Editing an antibody Fv against a DUF302 protein

The starting design is an antibody Fv that sits on a largely helical face of a DUF302 domain-containing protein from Thermoprotei. Structures and outcomes alike come from computation, with no assay behind them.

Target: MNIKRCKLDIEECIQTIKSRITSNGAKIFAEIDHSKNAKDVGLSLGEDRVIIFGNPAAGTILMQIDRKISYDLPLRIAIWKDDNNNTFVEYKMPSEIAKEYGINHNILKKMDEFMNIILEGILE

Starting design: VH: QITLKESGPTLVKPTQTLTLTCTVSGFSLTSYHVHWIRQPPGKALEWLGVIRRKGEKYYNAAFMSRLTITKDNSKNQVVLTMNNMDPVDTATYYCARSLGAFDALQYWGQGTLVTVSS VL: DIQMTQSPSSLSASVGDRVTITCKASQDIEFLVAWYQQKPGKAPKLLIYDFNRRMTGVPDRFSGSGYGTDFTFTISSLQPEDIATYFCQQGYDDTLTFGQGTKLEIK

The predicted pose of the binder on its target:
């Protein structure tokens, strides 16, 4: 598990990551706005966003090896503010996820590099 | 706007060293891989090599002994050096940027024709 | 070294025809194939990546299929502007390999 401070304000951080995911050939499957969900039930939560994304072909290779990894795919990044107005990005590397299932495949090198590309230069 | 542009000599004599520069704009060389490809007139595309964002290099085995790719991240330049040029090396030379981590080539320069003759 | 054997080397078809071009990899490359269109005097244009994913702005008549070693590129209804040479490319290992190309002409 990796938790890093983002150099950008939270909305710019979110939009930069989303833009990089799609411009680098991956798909955004879902976006969860936890702050909005909290507000909808009358509760308060600082900005907290989860982006669910991936390459379907790469994910399929991993699930063909061991179906149990389906629980931890597609990939996720959480982006949230703390009480000091700092923006954090929380994620697991694809190779970290796959290790828990005993999966070792060359596609993981490419998936890890994808994570590095979308996060390049915006984290401390 | 993402662009790549090849520059360098258009005429080289046999045995000389070719040096081509790919100048990039709209992206950082620390974030993406850049490839060199050539195409002899009327023939197929030939991949020459790649310099990755972290500086790792991989070359086509057929050219490995005379090929060097380097870069300067601060100048947005990727440099191809090819020793001992021969007339069969006459081709259009392209630089191209990968699509993320997967090695499809999304953005290409316009190419530069290099003629090797006496 | 992974070889990409592309066929046919040239093809002539009429507007509206279904066009099929194939590539065979010398080993299993899973899904890591791209297809390019190149018009005379121009750089190649990426049309299809990850064997069947269209680039944004590429018309629906262009498609890719296959998996592992055998890959197919299809133009479902040939248009006059589709006159070009088409290339497949593998990106499975740390190196790239292109097919020999297919020159497509209109009858």
């Amino acid at each position: 598990m990796n938790i890093k401070r983002c150099k950008l304000d939270i909305e710019e951080c979110i939009q930069t990551i989303k833009s990089r995911i799609t411009s680098n050939g991956a798909k955004i499957f879902a976006e969860i706005d936890h702050s909005k969900n909290a507000k909808d039930v009358g509760l308060s939560l600082g900005e907290d966003r989860v982006i669910i994304f991936g390459n379907p072909a790469a994910g399929t290779i991993l699930m063909q090896i061991d179906r149990k990894i389906s629980y931890d795919l597609p990939l996720r990044i959480a982006i949230w503010k703390d009480d000091n107005n700092n923006t954090f990005v929380e994620y697991k590397m694809p190779s970290e996820i796959a290790k828990e299932y005993g999966i070792n495949h060359n596609i993981l090198k490419k998936m890890d590099e994808f994570m590095n590309i979308i996060l390049e230069g915006i984290l401390e | 706007q993402i662009t790549l542009k090849e520059s360098g000599p258009t005429l080289v004599k046999p045995t000389q060293t070719l040096t081509l520069t790919c100048t990039v704009s709209g992206f950082s060389l620390t974030s993406y891989h850049v490839h060199w490809i050539r195409q002899p007139p009327g023939k197929a595309l030939e991949w020459l090599g790649v310099i990755r964002r972290k500086g790792e290099k991989y070359y086509n085995a057929a050219f490995m002994s005379r090929l060097t790719i380097t870069k300067d991240n601060s100048k947005n330049q990727v440099v191809l050096t090819m020793n001992n040029m021969d007339p069969v090396d006459t081709a259009t030379y392209y630089c191209a940027r990968s699509l993320g981590a997967f090695d499809a080539l999304q953005y290409w320069g316009q190419g530069t024709l290099v003629t090797v003759s006496s | 070294d992974i070889q990409m054997t592309q066929s046919p080397s040239s093809l002539s078809a009429s507007v509206g025809d279904r066009v099929t071009i194939t590539c065979k990899a010398s080993q299993d490359i899973e899904f890591l194939v791209a297809w390019y269109q190149q018009k005379p005097g121009k750089a190649p244009k990426l049309l299809i990546y990850d064997f069947n994913r269209r680039m944004t702005g590429v018309p629906d008549r262009f498609s890719g299929s296959g998996y592992g070693t055998d890959f197919t590129f299809t133009i479902s209804s040939l248009q006059p502007e589709d006159i070009a040479t088409y290339f497949c490319q593998q990106g499975y290992d740390d190196t790239l390999t292109f097919g020999q190309g297919t020159k497509l002409e209109i009858k």

Numbering runs sequentially along each chain. The third heavy-chain loop reaches from target Asn24 and Gly25 to the helix bearing Lys110, Glu113 and Phe114. Heavy-chain Arg53 forms salt bridges with target Glu113 and Glu120, while light-chain Phe31 covers a hydrophobic patch of target Ala57, Ala58, Ile61 and Ile107.

The first mutant combines heavy-chain R52W with light-chain F31L/G91D. Besides replacing that phenylalanine, it changes an arginine near the like-charged target Lys109 and a glycine whose backbone hydrogen-bonds to target Lys110. It is predicted to weaken binding, so the start remains the best design so far. The tryptophan packs against target Lys109 and Glu113 and the aspartate keeps the backbone bond, but the leucine misses target Ala58 and Ile107. Thinner coverage of the patch may contribute.

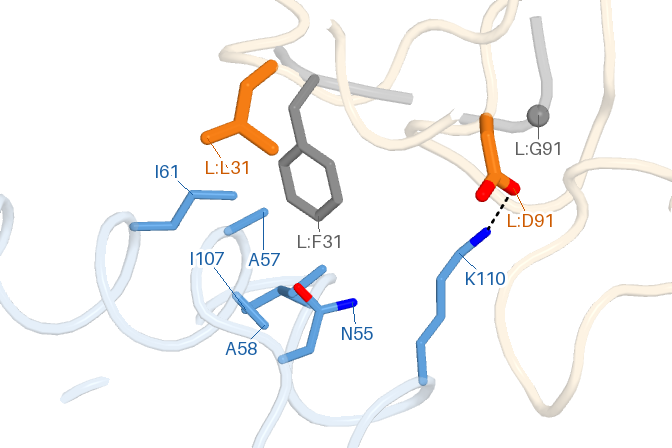
Light-chain F31L/G91D near target Ala57, Ile61 and Lys110, with old side chains gray, new ones orange and target residues blue. In every panel, a dashed line is a polar contact in that particular model; only those that persist from model to model count as bonds in the text.

Heavy-chain H33R/L99T/G100Q replaces a histidine against target Glu113, a leucine over target Asn24 and Gly25, and a glycine whose backbone bonds to that asparagine. Predicted binding weakens greatly, and the edits are dropped. The Fv cannot be placed reliably, leaving no contacts to explain the loss.

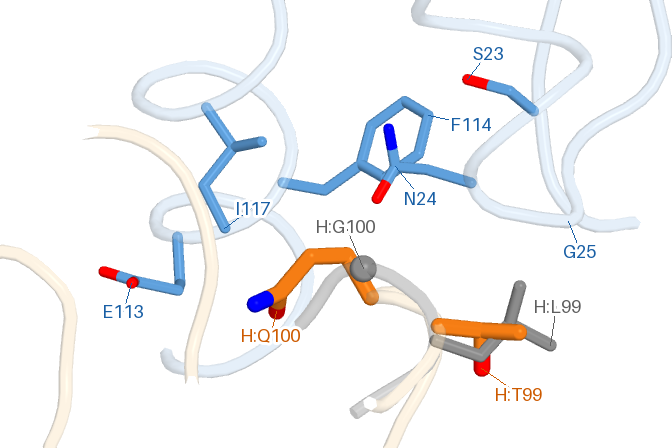
Heavy-chain L99T/G100Q beside target Ser23, Asn24 and Gly25.

Light-chain L32Q/G91S changes a leucine that grazes target Ile107 and Lys110, and the glycine bonded to that lysine. The pair is predicted to strengthen binding and becomes the best design so far. Light-chain Ser91 retains the backbone bond, and Gln32 adds a hydrogen bond to target Lys110. A polar amide probably suits the lysine's charged tip better than leucine does.

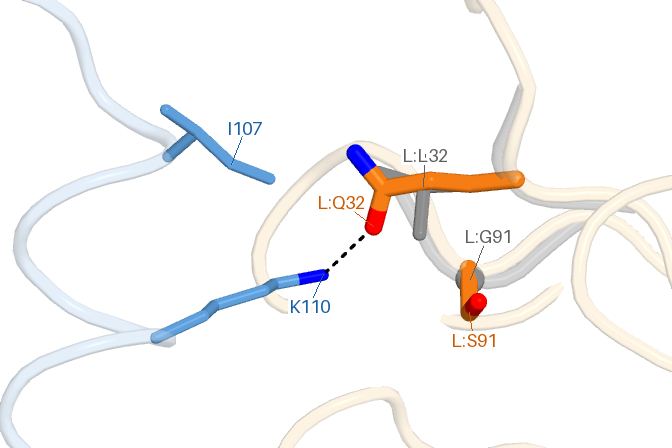
Light-chain L32Q/G91S with target Ile107 and Lys110.

Next come heavy-chain A101P/Q106D and light-chain E30Y. The alanine rests on target Lys110, Glu113 and Phe114, the glutamine brushes target Ser23, and the glutamate touches target Ile61 and hydrogen-bonds to His105. Modelled binding weakens, so the mutant is set aside. Proline adds target Ile117 and aspartate still brushes Ser23, but tyrosine meets His105 without a hydrogen bond. Light-chain Gln32 and Tyr49 also lose bonds, to target Lys110 and Gly25, and these polar losses may outweigh the extra packing.

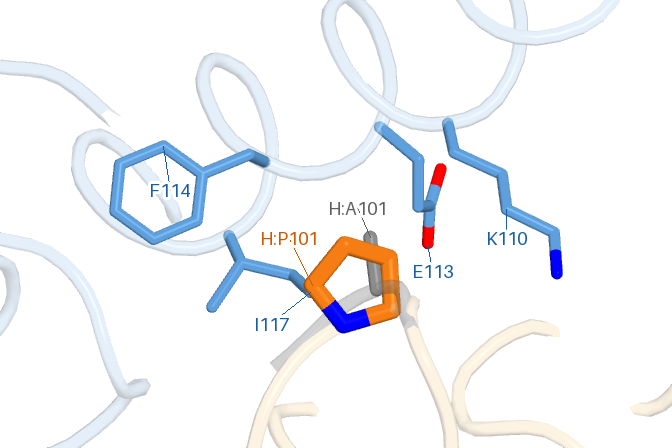
Heavy-chain A101P among target Lys110, Glu113, Phe114 and Ile117.

Another mutant joins heavy-chain S31N to light-chain D50Q/Y92K. The serine skims target Ile117 and Glu120, the aspartate hydrogen-bonds to target Asn55, and the tyrosine lightly meets target Lys110. These edits are predicted to weaken binding and are not kept. The contacts do not show why: asparagine packs against target Glu120, glutamine preserves the Asn55 bond, and the new lysine's backbone bonds to target Lys110. Repulsion between those two lysines is one possibility.

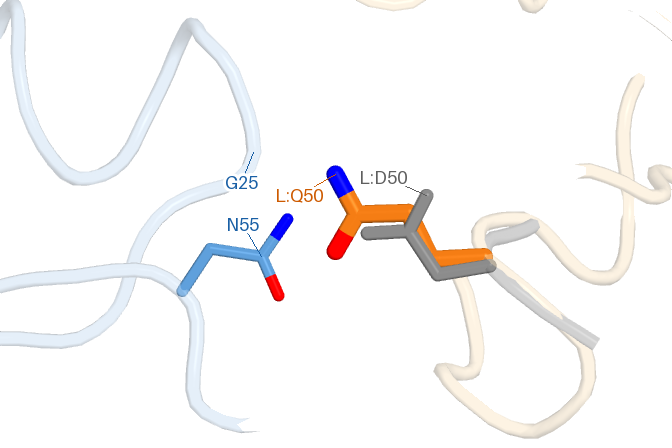
Light-chain D50Q near target Gly25 and Asn55.

Heavy-chain Y32R/A101P/Q106D revisits the alanine on the target helix and the glutamine by target Ser23, and replaces a tyrosine that bonds to target Asn24 and touches Ile117. Predicted binding strengthens, and all three edits carry forward. The arginine hydrogen-bonds to target Asn24 and the backbone of Ser23, while proline and aspartate keep their predecessors' contacts. Arginine's long, donor-rich side chain plausibly suits this polar spot. Since A101P/Q106D appeared earlier, the contrast points to gaining heavy-chain Arg32, keeping light-chain Glu30, or both.

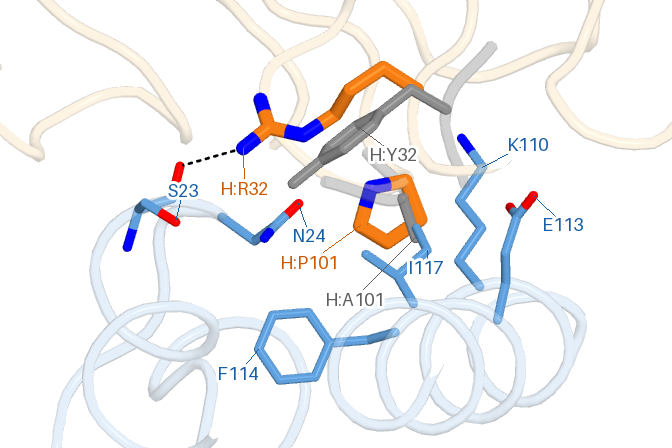
Heavy-chain Y32R/A101P with target Ser23, Asn24, Glu113 and Phe114.

Heavy-chain Y58F/D103G and light-chain T95V alter residues with no stable target contact in the best design so far, although the aspartate originally paired with target Lys110. The mutant is predicted to strengthen binding and is adopted. None of the new residues holds a contact either, but heavy-chain Phe102 now reaches target Asn55. The effect may be indirect, perhaps with glycine letting its neighbor settle differently.

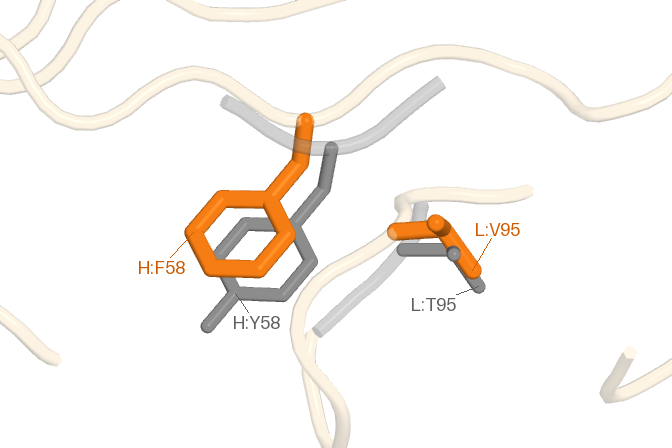
Heavy-chain Y58F and light-chain T95V, with no target residue near enough to draw.

Heavy-chain R32D with light-chain F31Y/S91L changes the arginine bonded to target Ser23 and Asn24, the phenylalanine on the hydrophobic patch, and the serine bonded to target Lys110. Computed binding weakens sharply, and the mutant is discarded. No dependable pose emerges, so the charge reversal, the added hydroxyl and the bulkier leucine all remain suspects.

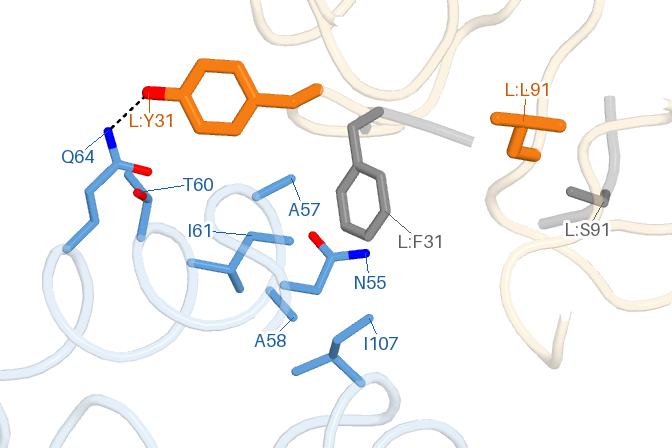
Light-chain F31Y/S91L near target Ala57, Ala58, Ile61 and Ile107.

In heavy-chain H33D with light-chain D93S/L96W, the old histidine grazes target Glu113, and the other two residues have no lasting contact. This combination is predicted to strengthen binding and becomes the best design so far. The new side chains do not steadily engage the target, yet heavy-chain Pro101 gains target Ile117 and heavy-chain Phe102 gains target Met111, while heavy-chain Arg53 leaves target Asn116. The edits may help seat the third heavy-chain loop against the helix.

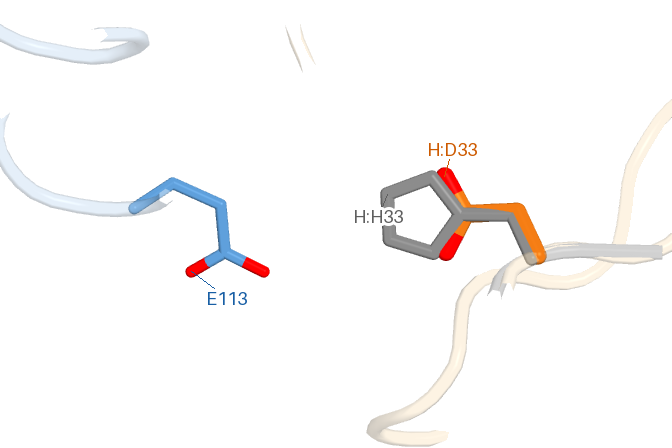
Heavy-chain H33D beside target Glu113.

Heavy-chain L99P with light-chain D50G/S91R replaces the leucine over target Asn24 and Gly25 and the residues bonded to target Asn55 and Lys110. A large predicted weakening rules the mutant out. Its placement is too uncertain to read, though proline could distort the loop and arginine could crowd or repel target Lys110.

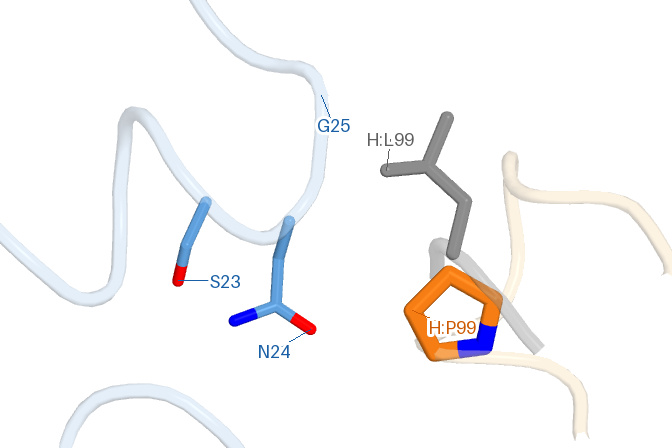
Heavy-chain L99P with target Ser23, Asn24 and Gly25.

Heavy-chain L99S and light-chain Y49S/Y92E change that same leucine, a tyrosine that lies against and bonds to target Gly25, and a tyrosine whose backbone now bonds to target Lys110. Binding is predicted to weaken, and the edits are left behind. The glutamate keeps the backbone bond, but heavy-chain Ser99 only skims the target and light-chain Ser49 loses steady contact. Both serines are probably too short to cover target Gly25, which has no side chain to meet them.

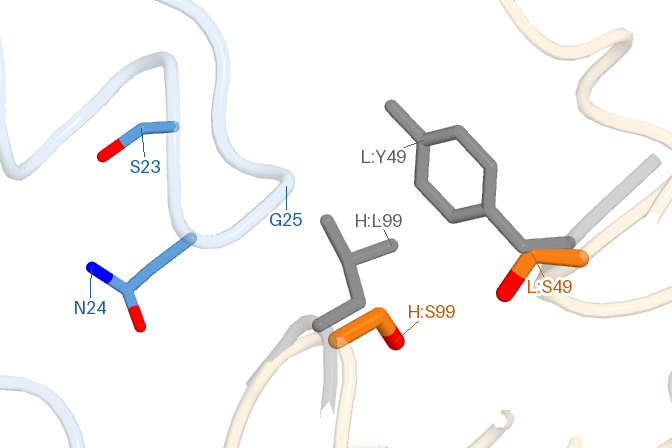
Heavy-chain L99S and light-chain Y49S around target Ser23, Asn24 and Gly25.

Heavy-chain L99T with light-chain S91Y again alters the leucine over target Gly25 and the serine bonded to target Lys110. Modelled binding is far weaker, so neither edit stays. The threonine only brushes target Ser23 and Asn24. The new tyrosine keeps its backbone bond, but light-chain Tyr49 loses target Gly25 and light-chain Tyr92 loses its bond to target Lys110. Shorter reach at one site and bulk at the other may shift the interface.

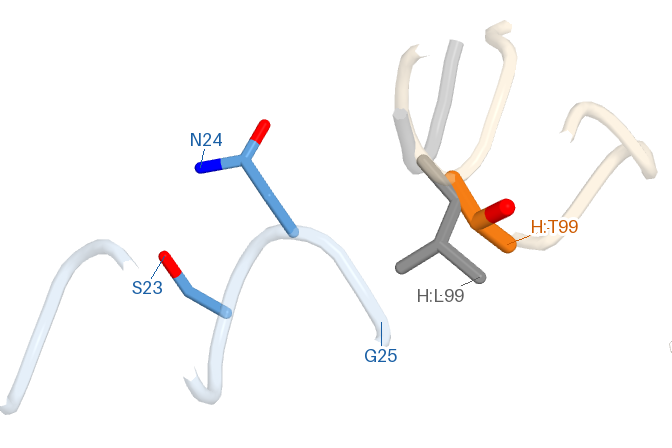
Heavy-chain L99T next to target Ser23, Asn24 and Gly25.

Light-chain F31W/Y49F/Y92F swaps the aromatics at the hydrophobic patch, target Gly25 and target Lys110. The swaps are predicted to weaken binding and are dropped. Tryptophan covers the same patch, but both phenylalanines lose their predecessors' hydrogen bonds, and light-chain Arg53 sits near the like-charged target Lys27. Any of these changes could contribute.

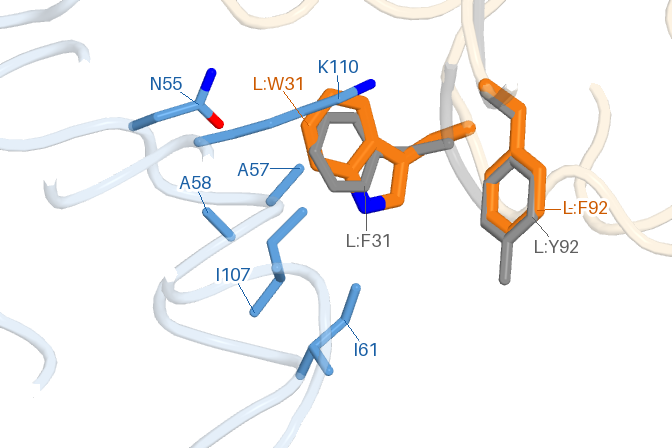
Light-chain F31W/Y92F with target Ala57, Ile61, Ile107 and Lys110.

Heavy-chain F58Y/A104S/D106E changes two residues without stable contacts and the aspartate brushing target Ser23. Predicted binding weakens, leaving the best design so far in place. The contacts are essentially unchanged and offer no explanation.

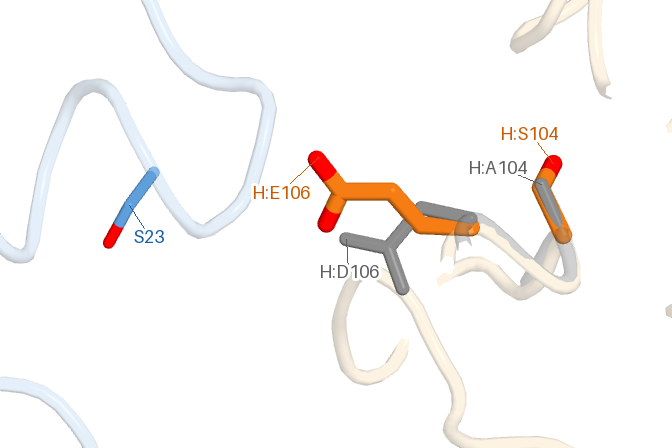
Heavy-chain A104S/D106E with target Ser23.

Heavy-chain R52K/S98A and light-chain N52S replace three residues that have no persistent target contact. Binding is predicted to stay about level, and the edits are not adopted. The replacements form no steady contacts either, suggesting that these sites tolerate modest changes.

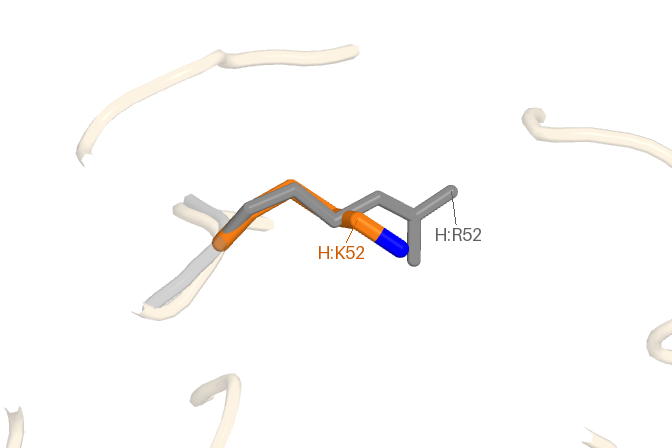
Heavy-chain R52K, with no target residue within drawing range.

Heavy-chain T30R/P101A and light-chain Y49H change a threonine grazing target Glu120, the proline on the target helix and the tyrosine at target Gly25. Predicted binding is little changed, so the best design so far stands. Arginine still only grazes target Glu120, alanine loses Ile117, and histidine touches Gly25 without a hydrogen bond. Neither lost contact seems essential, unless the edits offset one another.

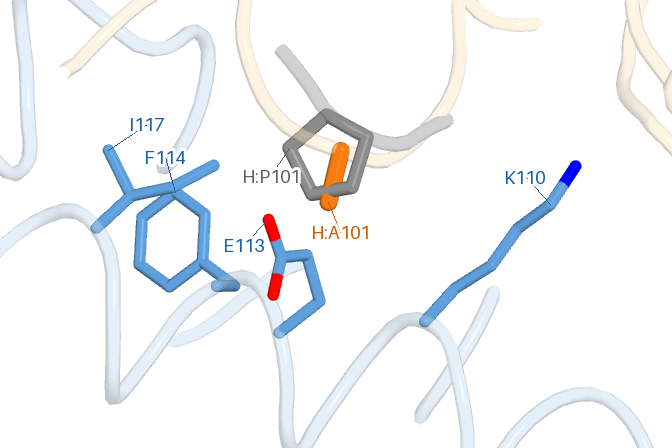
Heavy-chain P101A among target Lys110, Glu113, Phe114 and Ile117.

The best design overall carries heavy-chain Y32R/H33D/Y58F/A101P/D103G/Q106D and light-chain L32Q/G91S/D93S/T95V/L96W. Its interface is modelled with confidence, and it is predicted to bind far more strongly than the start.

Final design: VH: QITLKESGPTLVKPTQTLTLTCTVSGFSLTSRDVHWIRQPPGKALEWLGVIRRKGEKFYNAAFMSRLTITKDNSKNQVVLTMNNMDPVDTATYYCARSLGPFGALDYWGQGTLVTVSS VL: DIQMTQSPSSLSASVGDRVTITCKASQDIEFQVAWYQQKPGKAPKLLIYDFNRRMTGVPDRFSGSGYGTDFTFTISSLQPEDIATYFCQQSYSDVWTFGQGTKLEIK

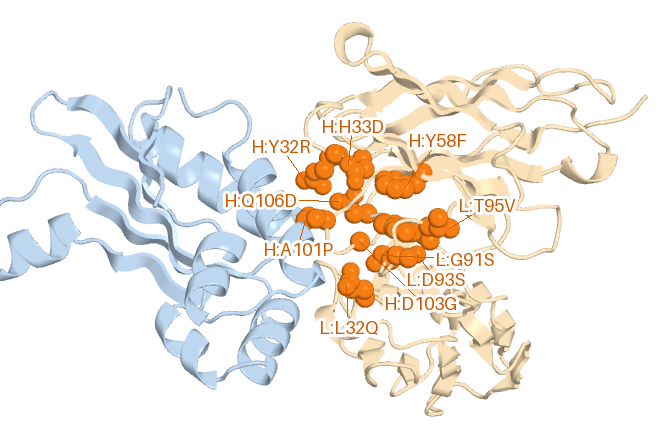
The final complex, with the target pale blue, the binder pale orange and side chains that differ from the start as orange spheres.

Against this target, the predictions favor nonpolar packing bordered by polar partners. Light-chain Phe31 covers the patch around target Ile61, heavy-chain Phe102 meets target Ile107 and Met111, and a compact proline or alanine at heavy-chain 101 fits against target Phe114. Target Gly25 is best covered by heavy-chain Leu99 and a ring at light-chain 49.

Among the polar contacts, the favored design offers target Lys110 hydrogen bonds from light-chain Gln32 and the backbones of light-chain Ser91 and Tyr92. Heavy-chain Arg32 bonds to the backbone of target Ser23, heavy-chain Arg53 pairs with target Glu113 and Glu120, and light-chain Glu30 and Asp50 bond to target His105 and Asn55. Positions just outside the interface are also worth varying. Although the edits came in groups and none can be blamed alone, the predictions argue against replacing heavy-chain Leu99 or light-chain Phe31, removing those two light-chain acids, or putting anything larger than serine at light-chain 91.